The target is a protein kinase domain-containing protein from Euteleostomi.

Target sequence: LFQLVILVFTMELFKQQDVEDFYEVGEELGSGQFAIVKQCRERSSGLDYAAKFIKKRQSLASSRGVRREDIEREVTILQQVQHPNIVTLHDVYENRTDVVLILEL

Starting antibody Fv, with the heavy chain (HC) and light chain (LC) each numbered sequentially: VH: QVQLQESGPGLVAPSQSLSITCTVSGFSLTSYEVNWVRQPPGKGLEWLGMIWHSGRTSYNSALKSRLSISKDNSKSQVFLKMNSLHTDDTARYYCARLERASLAYWGQGTTVTVSS VL: DIVLTQSPASLSASVGETVTITCRASGNISNSLAWYQQKQGKSPQLLVYYADKLADGVPSRFSGSGSGTQYSLKINSLQPDDFGSYYCQHSSRRSLTFGGGTKLEIK

All structures here are predicted, and every effect on binding is computed from them rather than measured.

## Trial 1

For the variant carrying HC A101→S and LC S91→E, the predicted strength of binding shrinks, so the starting design remains the current lead. HC A101 makes a backbone-to-backbone hydrogen bond with target S45, while LC S91 grazes target L47. The variant has no reliable placement on the target. A charge beside leucine may be unwelcome, but either edit could be responsible.

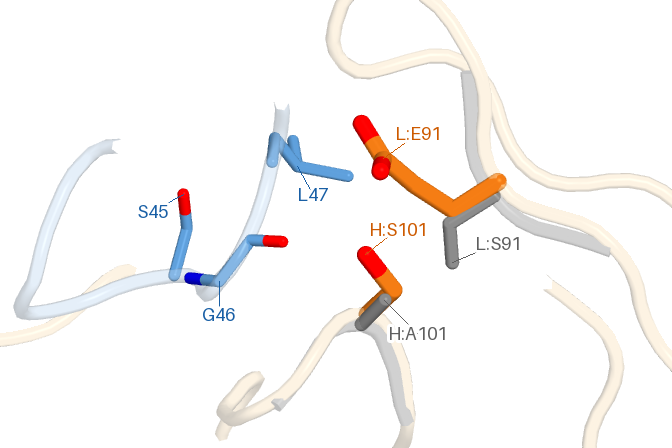
HC A101→S and LC S91→E near target S45, G46 and L47, overlaid on the earlier pose, with old side chains gray, new ones orange and target residues blue. Throughout, dashed lines are the polar contacts of just the one model drawn; the text follows the consensus of the predictions, so the two can differ.

## Trial 2

Combining HC L98→I with HC A101→P is predicted to impair binding, and the model cannot settle on a pose. HC L98 originally rests against target S45 and L47. Isoleucine branches closer to the backbone, while proline removes an amide hydrogen and constrains the loop. Either could disturb the fit around target S45.

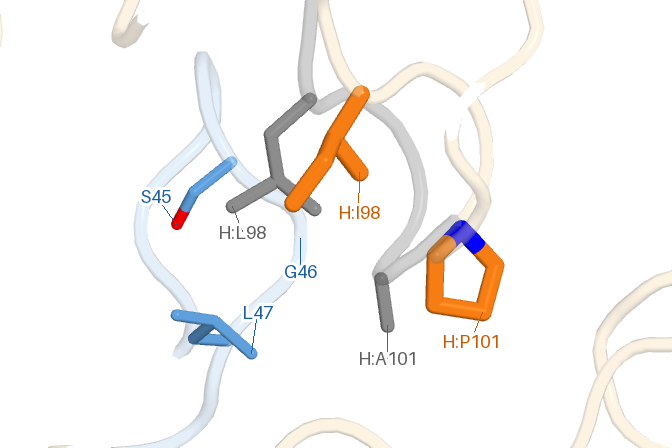
HC L98→I and HC A101→P overlaid on the earlier pose, with target S45, G46 and L47.

## Trial 3

With HC A101→S and LC Y50→A, the antibody is predicted to bind more loosely, and its position becomes uncertain. LC Y50 lies against target R41 and hydrogen-bonds to the backbone of target G46, and alanine has neither the ring nor the hydroxyl for this. The serine edit recurs from trial 1, again accompanied, so its own cost is unknown.

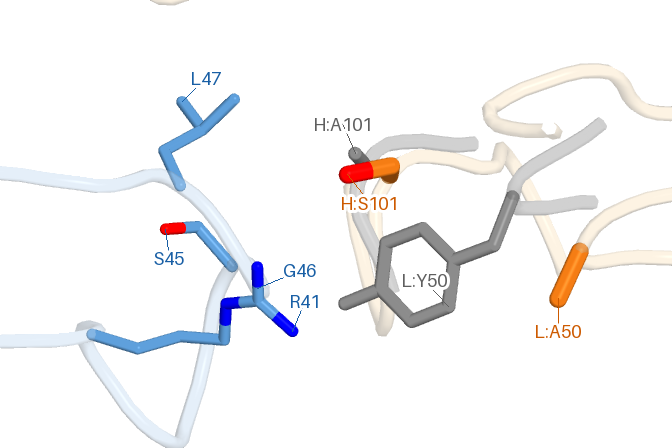
HC A101→S and LC Y50→A, with target R41, S45, G46 and L47.

## Trial 4

Applied to the current lead, HC R56→S and LC Y50→S are expected to disfavor binding. HC R56 reaches the backbone of target L89 and H90 with hydrogen bonds, while LC Y50 engages target R41 and G46. No dependable pose emerges, plausibly because serine, although polar, is too short for either role.

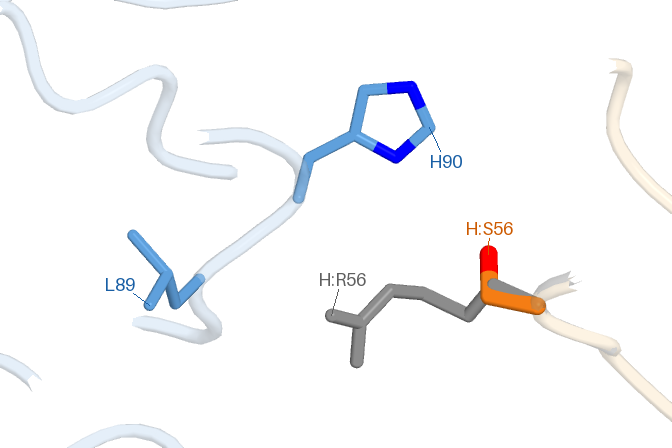
HC R56→S overlaid on the earlier pose, with target L89 and H90.

## Trial 5

For the variant with HC S58→A and LC R93→P, predicted affinity rises, and it becomes the current lead. HC position 58 has no persistent target contact before or after. LC R93 lies against target Y49, E104 and L105 and hydrogen-bonds to the L105 backbone; proline keeps only the packing with Y49 and E104. The contacts do not explain the gain. Proline may stiffen the loop usefully, although the two edits cannot be separated.

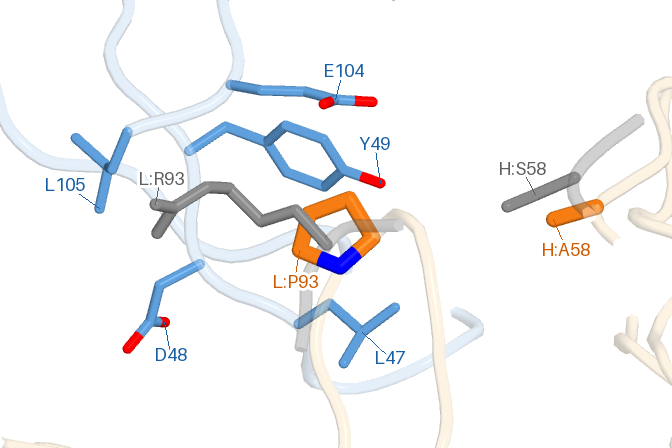
LC R93→P and HC S58→A, with target L47, D48, Y49, E104 and L105.

## Trial 6

With HC A101→D alone, the computed strength of binding shrinks sharply, and no credible pose remains. Alanine's hydrogen bond to target S45 uses only backbone atoms, so the residue must sit close to the target. Aspartate probably brings too much bulk or charge into that space.

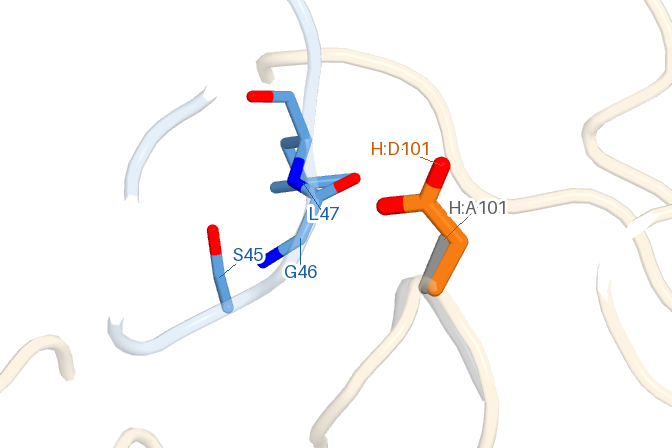
HC A101→D overlaid on the earlier pose, with target S45, G46 and L47.

## Trial 7

Together, HC L98→S and HC E99→H are expected to impair binding severely, leaving the arrangement of the complex unresolved. HC L98 covers target S45 and L47, whereas HC E99 only brushes target S44 and S45. Losing leucine's hydrophobic surface is a plausible cause, but the histidine may contribute.

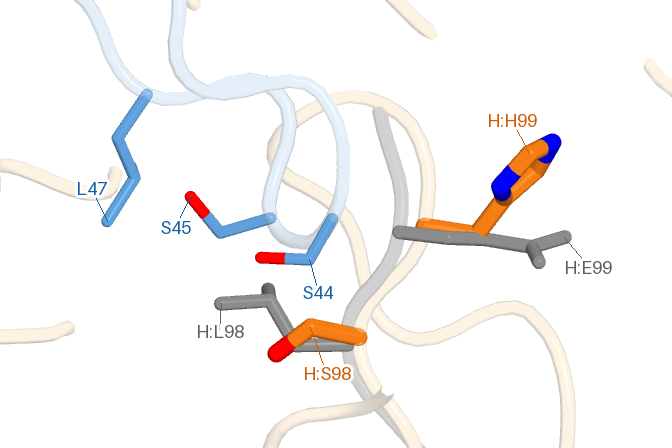
HC L98→S and HC E99→H overlaid on the earlier pose, with target S44, S45 and L47.

## Trial 8

Given HC S54→T and HC L98→M, the antibody is predicted to bind more tightly, and both edits enter the current lead. HC T54 makes glancing contact with target K15 and D91, where serine had no steady partner. HC M98 lies against target S45 and L47, as leucine did. Its flexible, unbranched chain may fit better, though neither edit can be credited alone.

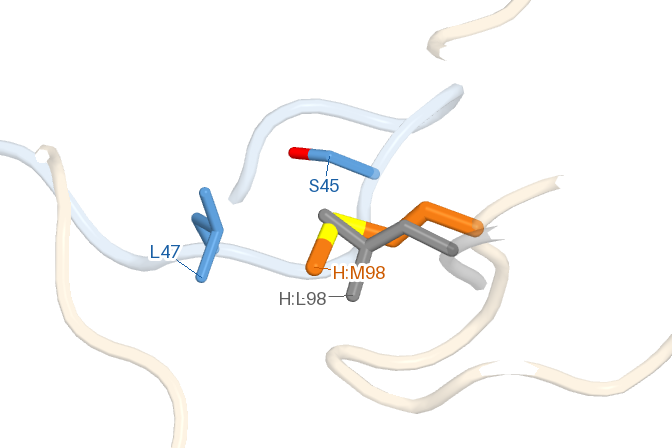
HC L98→M, with target S45 and L47.

## Trial 9

Applied to the current lead, HC W52→T and HC M98→H strongly disfavor binding in the prediction. HC W52 hydrogen-bonds to target E42 and rests on target H90, while HC M98 covers target S45 and L47. The variant cannot be placed with confidence, perhaps because one edit removes a broad ring and the other puts a polar group against leucine.

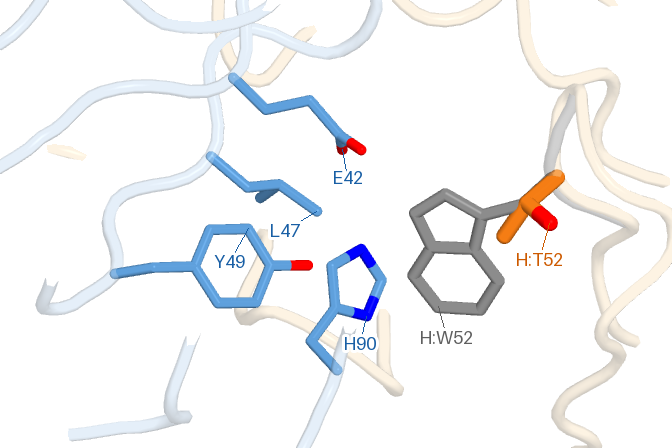
HC W52→T overlaid on the earlier pose, with target E42, L47, Y49 and H90.

## Trial 10

For the HC W52→K variant, predicted affinity falls steeply, and the pose is again indeterminate. Lysine could in principle pair with target E42, but it lacks the flat surface that tryptophan presents to target H90. This single edit suggests that the ring's shape matters more here than a complementary charge.

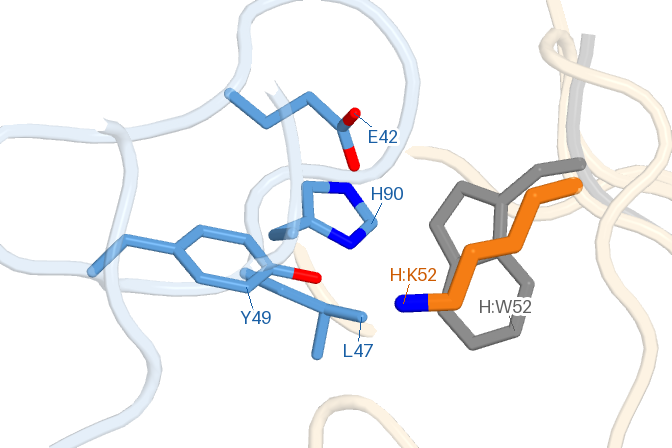
HC W52→K overlaid on the earlier pose, with target E42, L47, Y49 and H90.

## Trial 11

For the variant combining HC R100→E and LC S30→G, the modelled strength of binding shrinks greatly, and no trustworthy pose is found. HC R100 hydrogen-bonds to target S45 backbone to backbone, and LC S30 has no lasting target contact. Glutamate could make the same bond, so the contacts offer no clear explanation. Reversed charge or altered loop shape may be involved.

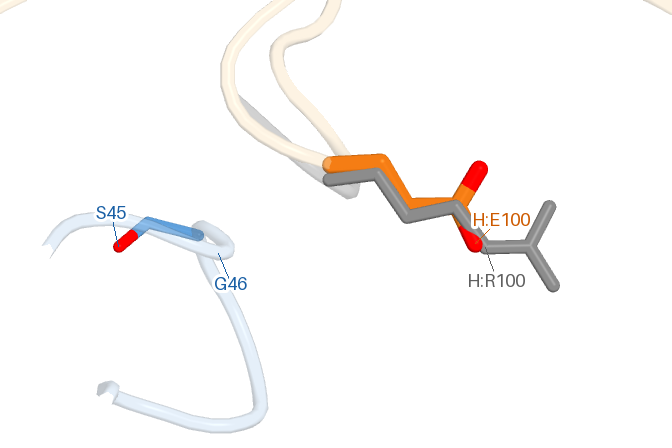
HC R100→E, with target S45 and G46.

## Trial 12

LC R94→Q is predicted to improve binding, and it joins the current lead. Arginine lies against target E104 and forms a salt bridge with it; glutamine makes a hydrogen bond to the same residue instead. HC W52 also gains a hydrogen bond to target Y49. The shorter, neutral side chain may let the interface settle more favorably, outweighing the lost charge pair.

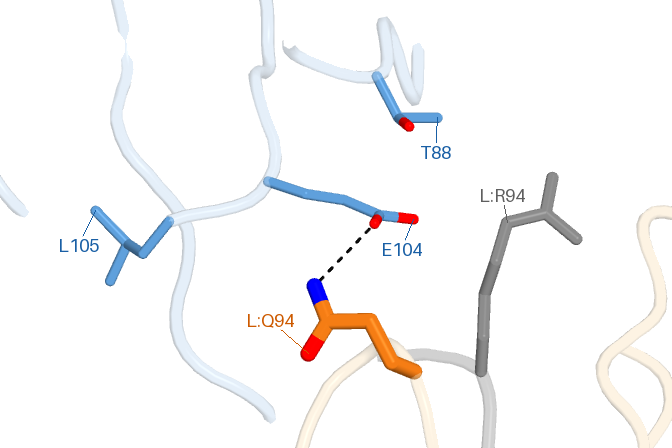
LC R94→Q, with target T88, E104 and L105.

## Trial 13

With HC A101→G, the antibody is predicted to bind about as well as the current lead, which keeps its alanine. Glycine preserves the backbone hydrogen bond to target S45, and HC E33 gains packing against target S44. The methyl group thus seems dispensable. Together with the aspartate result, this suggests a site that needs the backbone and has little room for more.

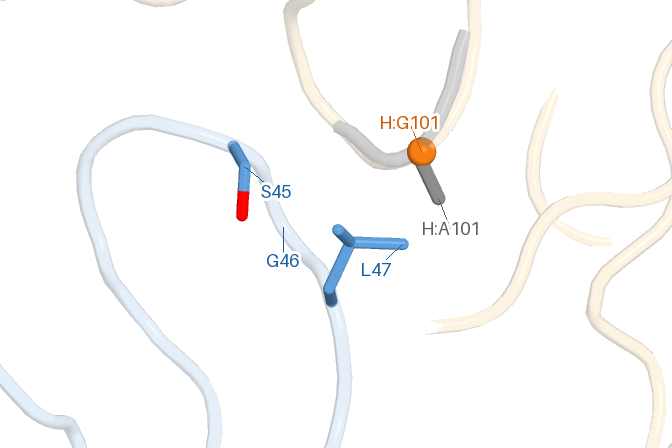
HC A101→G, with target S45, G46 and L47.

## Trial 14

Applied to the current lead, LC Y50→F is predicted to disfavor binding. The ring still rests on target R41, but the hydrogen bond to the backbone of target G46 disappears, as does the packing of HC R56 on target H90. Since only a hydroxyl is removed, that group appears to help position the antibody.

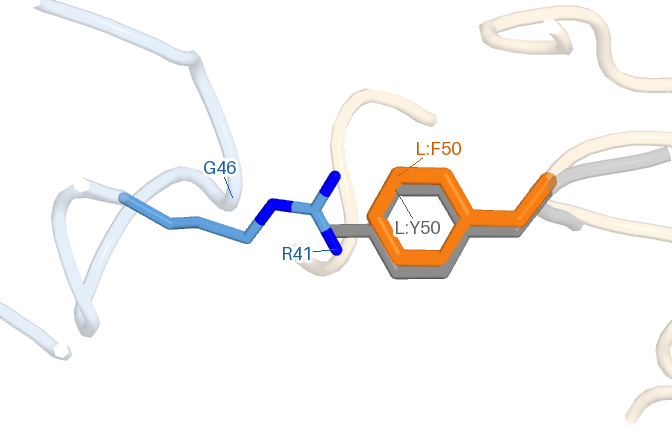
LC Y50→F, with target R41 and G46.

## Trial 15

For the variant with HC Y32→K and HC H53→D, computed affinity falls far below that of the current lead, and the binding mode is uncertain. Both original residues skim target S44, and HC H53 also skims target E42. Such light contacts hardly account for the loss. Aspartate may repel target E42, or either edit may reshape its loop.

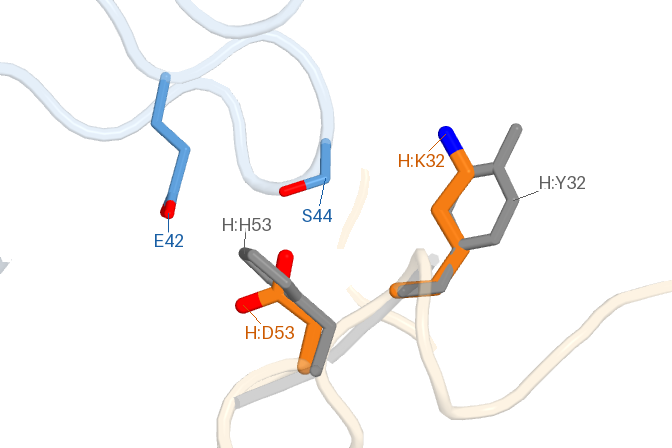
HC H53→D and HC Y32→K overlaid on the earlier pose, with target E42 and S44.

## Trial 16

With HC R100→E and LC S91→V, the predicted strength of binding shrinks markedly. HC E100 retains the backbone hydrogen bond to target S45, and LC V91 packs against target L47, which serine only grazed. However, HC W52 loses its hydrogen bond to target Y49. The large loss echoes trial 11 and casts suspicion on the shared glutamate, although it is never tested alone.

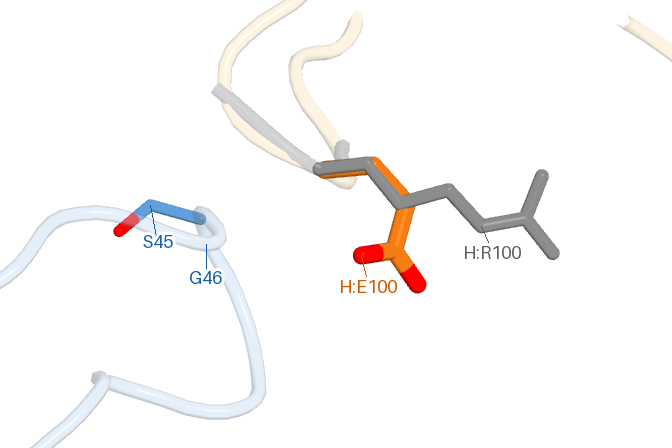
HC R100→E, with target S45 and G46.

## Trial 17

Pairing HC A101→P with LC P93→R is predicted to impair binding severely, and the model gives no firm placement. The first edit constrains the backbone that bonds to target S45; the second restores arginine where proline meets target Y49 and E104. Proline at HC 101 also accompanies the loss in trial 2, but the reversion may share responsibility.

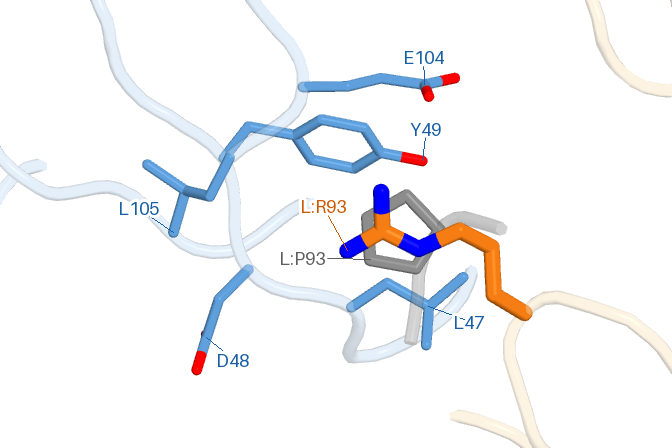
LC P93→R, with target L47, D48, Y49, E104 and L105.

## What the target asks of a binder

The best design is the one reached in trial 12, carrying HC S54→T, S58→A and L98→M with LC R93→P and R94→Q. It has a confidently modelled interface and is predicted to bind far better than the starting antibody.

Final sequence: VH: QVQLQESGPGLVAPSQSLSITCTVSGFSLTSYEVNWVRQPPGKGLEWLGMIWHTGRTAYNSALKSRLSISKDNSKSQVFLKMNSLHTDDTARYYCARMERASLAYWGQGTTVTVSS VL: DIVLTQSPASLSASVGETVTITCRASGNISNSLAWYQQKQGKSPQLLVYYADKLADGVPSRFSGSGSGTQYSLKINSLQPDDFGSYYCQHSSPQSLTFGGGTKLEIK

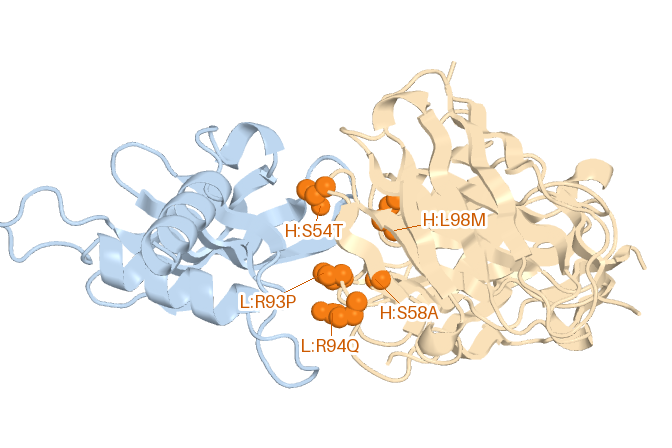
The final complex, with the target pale blue, the binder pale orange and side chains that differ from the start as orange spheres.

The predictions favor a close fit around target S45, which is held by the backbones of HC R100 and A101. HC E33 also hydrogen-bonds to target S44 and S45, despite lying near the like charge of target E42. HC 101 suits alanine or glycine, and HC 98 suits a hydrophobic chain, such as methionine, over target S45 and L47.

Two aromatic residues carry the surrounding interface. Tryptophan at HC 52 rests on target L47 and H90 and bonds to target E42 and Y49, while tyrosine at LC 50 covers target R41 and bonds to target G46. HC R56 supplies the reach to target L89 and H90. Near target E104, the predictions favor neutral glutamine at LC 94 and, less certainly, proline at LC 93.

The changes that the predictions most clearly argue against are aspartate at HC 101, lysine at HC 52 and loss of the LC Y50 hydroxyl. On the weaker evidence of paired edits, they also disfavor serine or proline at HC 101, polar residues at HC 98 and glutamate at HC 100.